The target is a DUF5348 domain-containing protein from Eubacteriales, with the sequence: MITGVLKTGSGSDIYITGDNSPNNISIRSGQYLYLAVRDCWIPVIIRYSPQTGDWVFQNLENINVNGQKVMLKS

The starting design is a 93-residue minibinder: GNVTVKIPYKKEDDDTDIIILRVRYDRDDDKIIITITIEDDKGNTQTITYTFDLDDPDEIIIKFFFDDDDDDFTEFEVTIILNDDGLFEVYLN

Here is the predicted structure of the unmutated complex.
């Protein structure tokens, strides 16, 4: 399992940069992640919206994916 | 209808989180709004909001995932159903 912080890159790039990974981990649209909400992990789907040029968590309102603490469960 | 459910989750070290789930129907937009607030043992809160279209009265399943002290995870699942009477039913598993 990999934990870290989501970072948006140029264009449609997004990565996990993290506490227990020596390299950034690329993330693809439609991928399941776990979002940290206080001390609980909640499953979310990360999506790229080409209409807006933004990354979002599917069905979540008013949250900026850049800078969020996430977990990738293998 | 609106539904509010409070779910206390006791962690191994006697700390207790509170999960506050609010489910409502937004008649203006025909959407189901689900607000989840996690309150930690110090009273700090964080809220997230899900929005679903009311295209299909199927189940909405939200899983919560908590760390255990022995490197395991506890999964907690909430199922939300809009029944035939237009009332929300909430099931905990």
């Amino acid at each position: 399992m990999i934990t870290g912080v989501l970072k948006t890159g140029s264009g449609s790039d997004i990565y996990i940069t993290g506490d227990n990974s020596p390299n950034n981990i690329s993330i693809r649209s439609g991928q399941y992640l776990y979002l940290a909400v206080r001390d609980c992990w909640i499953p979310v789907i990360i999506r790229y919206s080409p209409q807006t040029g933004d990354w979002v968590f599917q069905n979540l309102e008013n949250i900026n994916v850049n800078g969020q603490k996430v977990m990738l469960k293998s | 209808g609106n539904v509010t459910v409070k779910i206390p989750y006791k962690k191994e070290d006697d700390d207790t989180d509170i999960i506050i789930l609010r489910v409502r129907y937004d008649r203006d937009d025909d959407k189901i709004i689900i607000t989840i607030t996690i309150e930690d043992d110090k009273g700090n809160t964080q809220t997230i909001t899900y929005t679903f279209d009311l295209d299909d009265p199927d189940e909405i399943i939200i899983k919560f995932f908590f760390d255990d002290d022995d490197d395991d995870f506890t999964e907690f699942e909430v199922t939300i159903i809009l029944n035939d009477d237009g009332l929300f039913e909430v099931y905990l598993n």

The site comprises target strand residues Y34–V37 and C40–V44, the charged R38–D39 loop between them, and loop residues N59–E61 and K73. The binder's fourth strand forms backbone hydrogen bonds with target N59 and E61, and its fifth with target W41. All structures and binding outcomes here are predictions, unsupported by experimental measurement. Each variant is built on and compared with the reference, the best design so far.

The first variant combines I38->V and T51->V. Binder I38, in the third strand, rests against target V37 and R38, while T51, in the fourth, hydrogen-bonds to target N59 and E61. Predicted recognition of the target is far better, and this variant becomes the reference. Binder V38 also reaches target C40, while V51 keeps the backbone bonds and touches target E61 without a hydrogen bond. Valine suits strands and may fit more snugly, but neither edit can be credited alone.

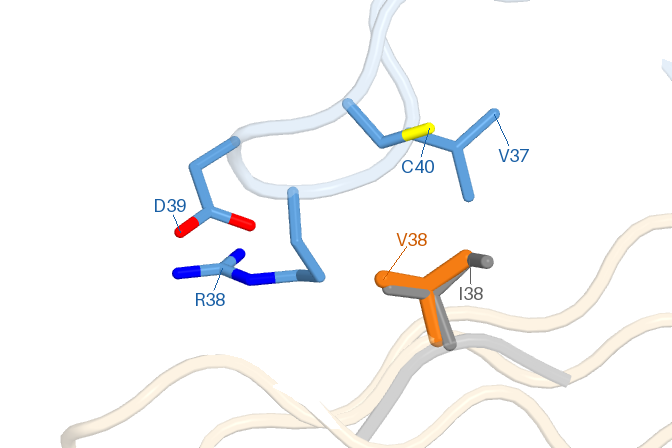
I38->V beside target V37, R38 and C40, with the old side chain gray, the new one orange and target residues blue. Dashes in these pictures mark polar contacts in a single prediction; some don't hold up in repeat predictions, and the text doesn't count them.

Q46->E alters a fourth-strand glutamine that lies against target V37 and R38 and hydrogen-bonds to the latter's backbone. In its presence, modelled binding appears diminished. The contacts persist and do not explain the loss.

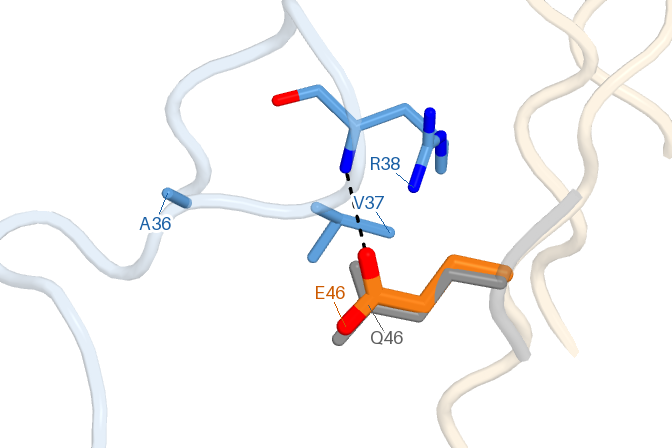
Q46->E beside target A36, V37 and R38.

D17->N accompanies F65->Q. Binder D17, in the second strand, sits near the like-charged target D39; F65, in the fifth, contacts target Y34, W41 and P43. Modelled in complex, the variant is seemingly a far weaker binder. Binder N17 hydrogen-bonds to target D39, and binder Q65 to target Y34, but the latter edit gives up packing against target W41 and P43. Lost aromatic contact may outweigh the new bonds, although the edits are confounded.

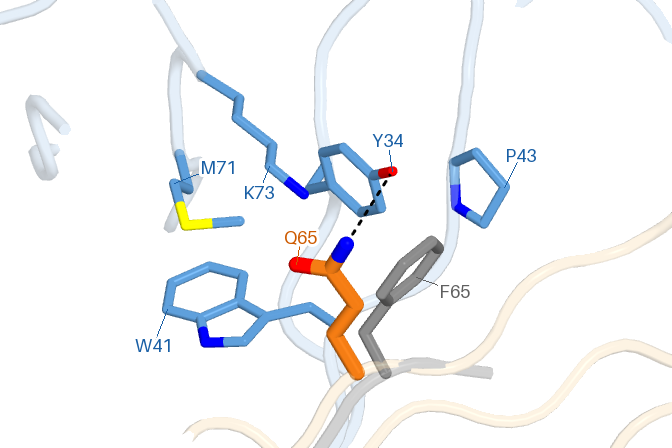
F65->Q among target Y34, W41 and P43.

F73->Y adds a hydroxyl to a binder loop residue touching target M1, W41, M71 and K73. The predicted verdict is an impaired binder. Tyrosine retains only the methionine contacts, perhaps because its polar tip repositions the ring.

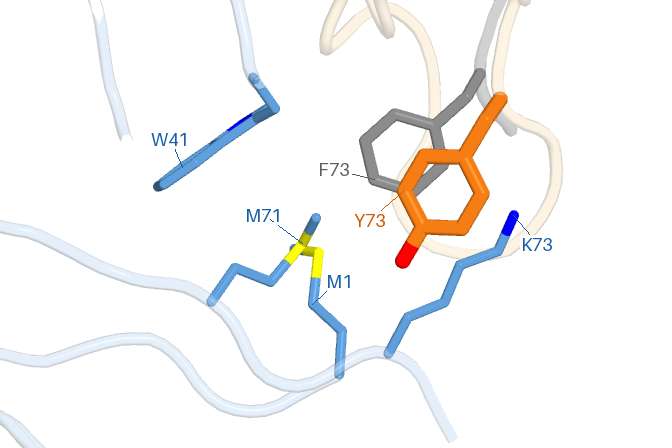
F73->Y near target M1, W41, M71 and K73.

Q46->Y puts a ring in place of the glutamine beside target V37 and R38. The binder bearing it is predicted to underperform the reference. Tyrosine meets target V37, L60 and I63 in a shifted arrangement, and target R38 loses both the bond to its backbone and its salt bridge with binder D40. The ring may be too bulky for the original fit.

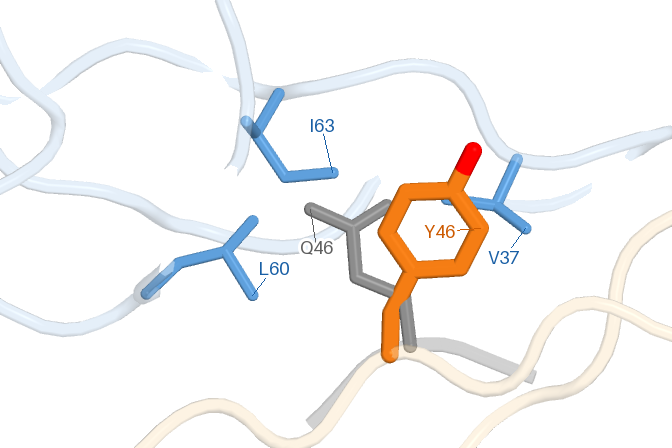
Q46->Y near target V37, L60 and I63, with the earlier binder superposed on the variant.

Y50->Q replaces a fourth-strand ring lying against target N59 and L60. Computed binding is much weaker. The binder can no longer be placed reliably, suggesting that this position needs a nonpolar surface that glutamine lacks.

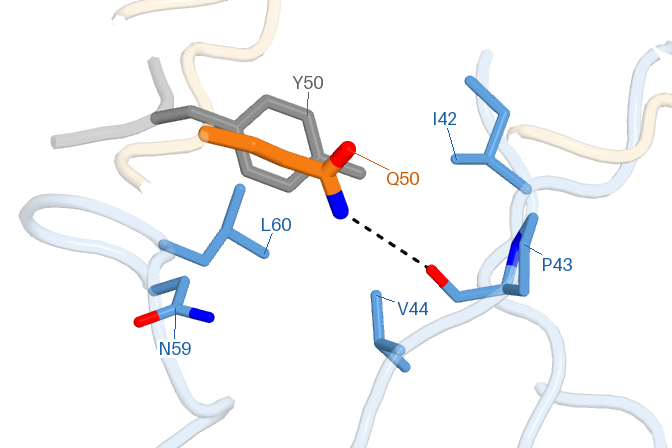
Y50->Q with target I42, N59 and L60.

D17->P and V38->W change the binder's aspartate near target D39 and its valine against target V37, R38 and C40. Predicted recognition is far poorer. Proline touches target R38, tryptophan reaches target V37, I42 and L60, and the binder moves, losing its salt bridges to target R38 and D39. Either tryptophan's bulk or proline's disruption of a strand could be responsible.

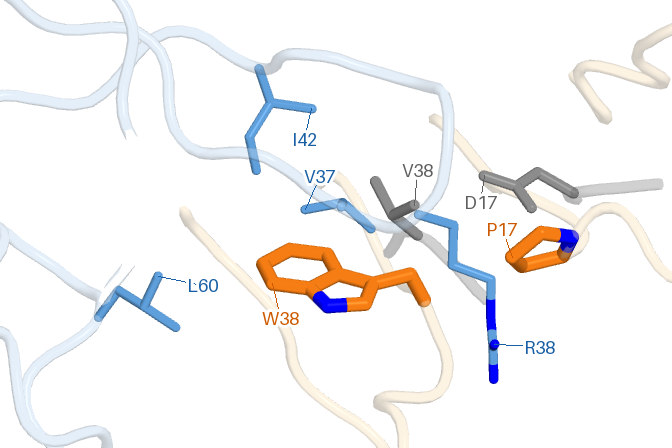
V38->W and D17->P near target V37, R38, I42 and L60, with the earlier binder superposed on the variant.

D17->E lengthens the acid near target D39, while F52->W enlarges a fourth-strand ring touching target N59. With both present, modelled binding appears greatly diminished. Tryptophan keeps the same partner, glutamate now presses against target D39, and binder K63 and F65 leave target P43. Charge repulsion or crowding by the larger ring may contribute.

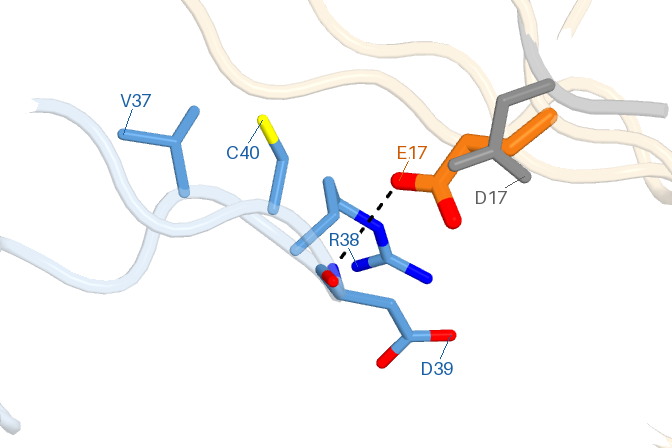
D17->E beside target R38, D39 and C40.

D17->W alone replaces the same aspartate facing target D39. The modelled variant is seemingly a much weaker binder. Tryptophan lies against target D39, which loses its salt bridge to binder K11, and binder K63 leaves target P43. A large ring may sit poorly beside this charged loop, even though it removes a repulsion.

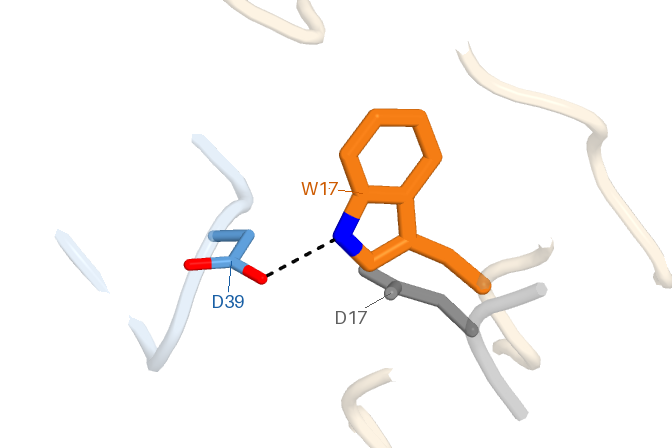
D17->W beside target D39.

Q46->E returns with Y50->I, altering the binder residues that face target V37 and R38, and target N59 and L60, respectively. The computed verdict is a roughly equivalent binder, and the reference stays. Both positions keep their partners. Since Q46->E alone is unfavorable, isoleucine apparently compensates, perhaps because a wholly nonpolar side chain suits position 50.

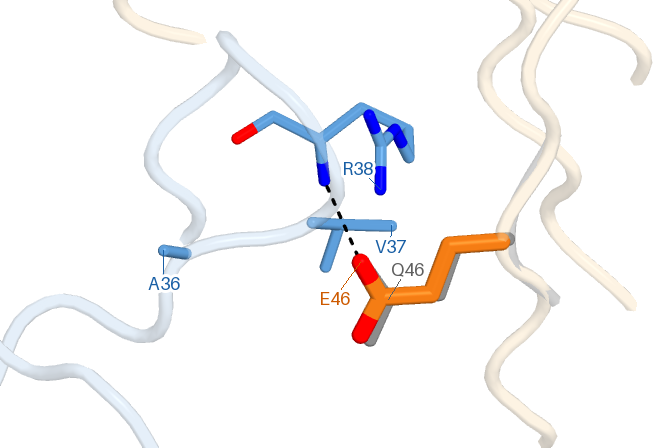
Q46->E with target A36, V37 and R38.

T45->S and F65->E change a fourth-strand threonine that grazes target R38 and the ring against target Y34, W41 and P43. The binder bearing both is expected to underperform the reference. Serine remains peripheral. Glutamate keeps the backbone pairing, hydrogen-bonds to target Y34 and forms a salt bridge with target K73, but no longer packs against target W41 or P43. Polar bonds again seem a poor exchange for the ring, though this edit is not isolated.

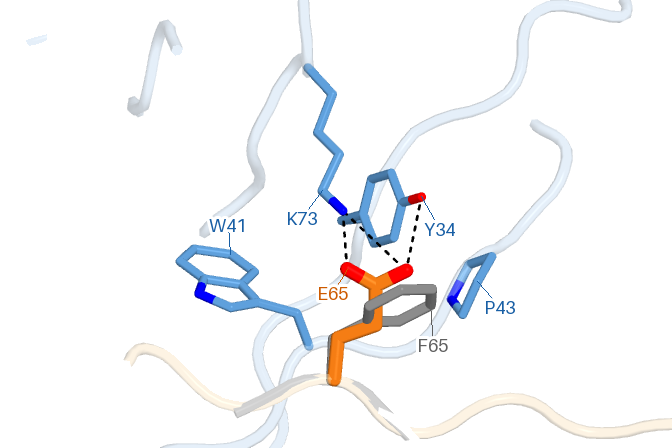
F65->E among target Y34, W41, P43 and K73.

K11->H replaces the first-strand lysine that forms a salt bridge with target D39. Computed binding is essentially unaltered, and the edit is not retained. Histidine only brushes target D39, which binder F66 now contacts. The salt bridge therefore seems dispensable.

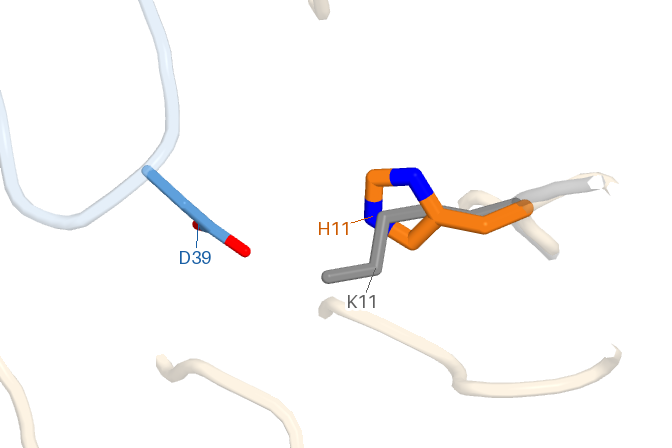
K11->H near target D39.

K63->P alters a fifth-strand lysine resting on target P43. Predicted recognition is far poorer. Proline preserves that contact, but binder F65 loses its own with target P43, while binder Y50 gains contacts with target I42 and P43. Proline restricts the backbone and lacks an amide hydrogen, so it probably distorts the strand that pairs with the target.

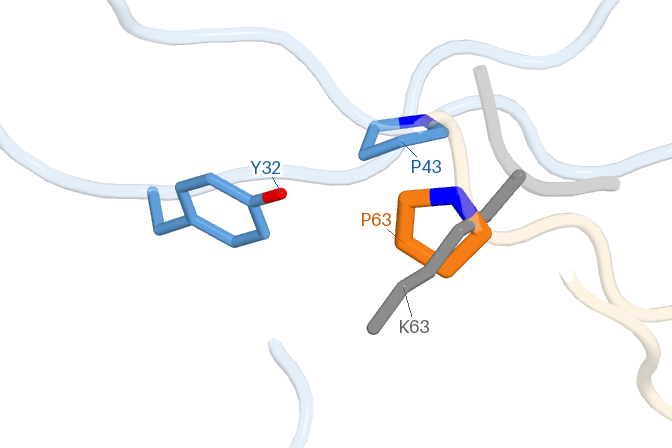
K63->P beside target Y32 and P43.

F64->D substitutes an acid for the fifth-strand ring covering target C40 and I42. In its presence, predicted binding appears sharply diminished. No dependable model of the complex emerges, plausibly because a short, charged side chain is costly to bury against this hydrophobic patch.

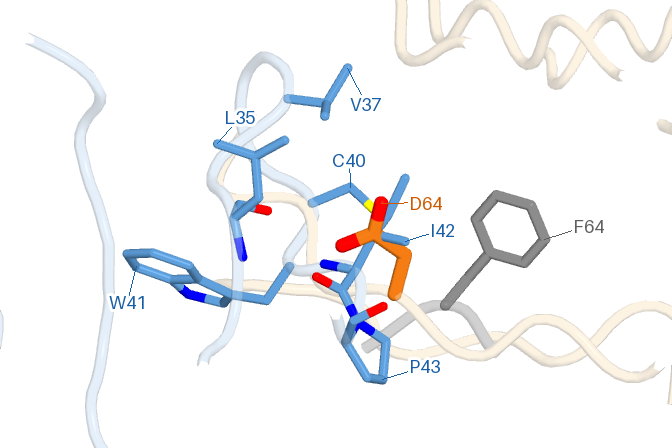
F64->D near target V37, C40 and I42, with the variant superposed on the earlier design.

I62->A shortens a fifth-strand residue in only marginal contact with target I42. The modelled variant is seemingly a far weaker binder, and its position on the target is uncertain. So slight a contact does not explain this; isoleucine may instead support the binder's own fold.

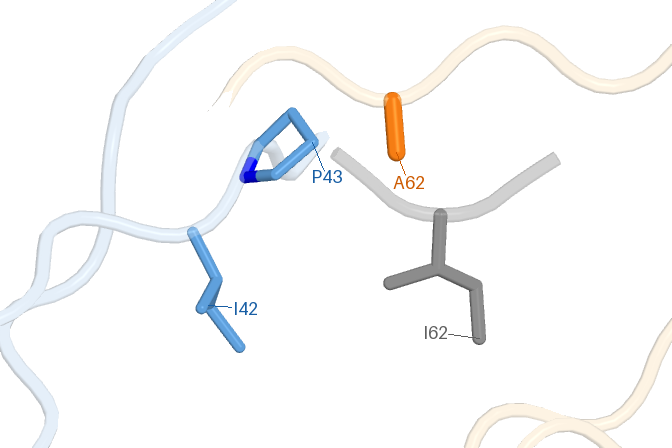
I62->A near target I42 and P43.

N44->D places a charge on a fourth-strand residue that leans against target R38. The predicted verdict is an equivalent binder, leaving the reference unchanged. Aspartate forms a salt bridge with that arginine, but the cost of shedding water may cancel the attraction.

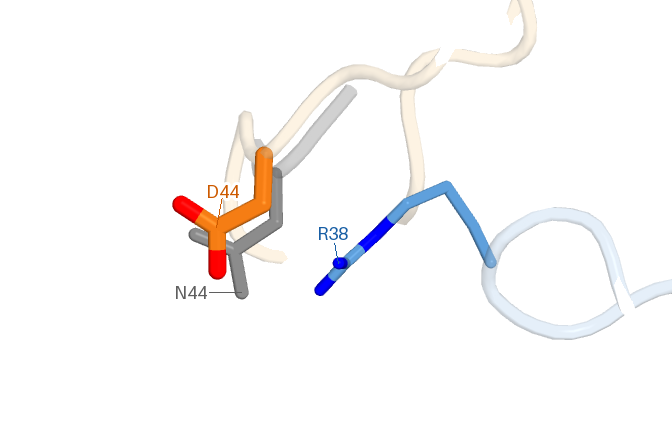
N44->D beside target R38.

Y50->F removes the hydroxyl from the binder's ring against target N59 and L60. The binder bearing it is predicted to outperform the reference and takes its place. Phenylalanine keeps both partners and adds target I42. A preference for nonpolar packing would explain this gain, the apparent benefit of isoleucine and the large loss with glutamine.

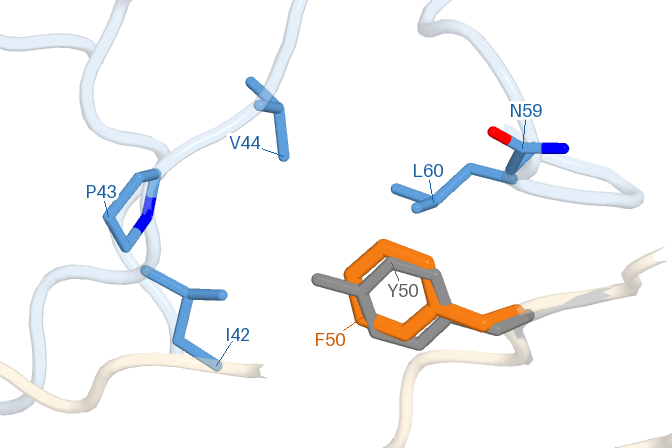
Y50->F among target I42, N59 and L60.

F66->E and D67->I change a fifth-strand ring touching target C40 and a loop aspartate that scarcely reaches target W41. Computed binding is much weaker. Isoleucine meets target M1 and W41, whereas glutamate finds no lasting partner. Uncovering target C40 is a plausible cause, although the edits cannot be separated.

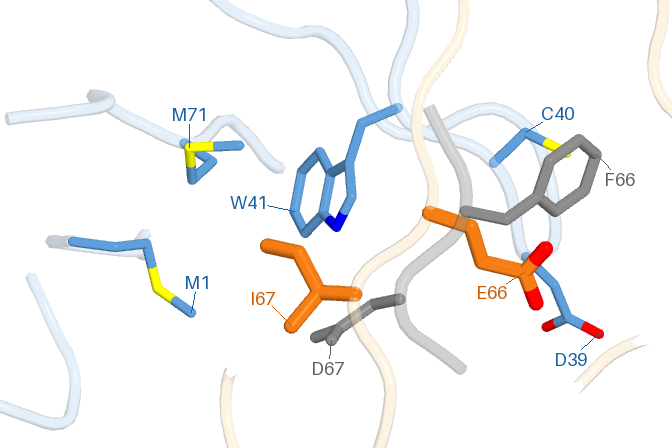
F66->E and D67->I near target M1, C40 and W41.

The best design overall carries I38->V, T51->V and Y50->F, and is predicted to bind far better than the starting design, with a confidently modelled interface: GNVTVKIPYKKEDDDTDIIILRVRYDRDDDKIIITITVEDDKGNTQTITFVFDLDDPDEIIIKFFFDDDDDDFTEFEVTIILNDDGLFEVYLN

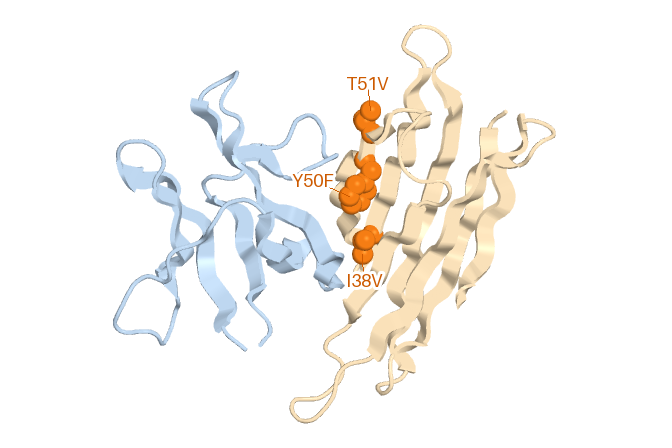
The final complex, with the target pale blue, the binder pale orange and side chains that differ from the start as orange spheres.

The predictions favor a binder whose strands pair with the target backbone through binder positions 49, 51 and 65, and whose nonpolar side chains cover target V37, C40, W41, I42 and L60. On the binder, this means phenylalanine at 50 and 64, probably also at 65 and 66, and phenylalanine over tyrosine at 73. Valines at 38 and 51 are favored as a pair, as are glutamine at 46 and isoleucine at 62 individually. Binder D17 is best retained despite its like-charged neighbor, since every variant replacing it fares much worse, although only tryptophan is examined alone.

Salt bridges from binder positions 11 and 44 make little difference to predicted binding. The changes to avoid are polar replacements for the interface rings, proline within the strands, and bulky residues facing the target's V37–D39 segment.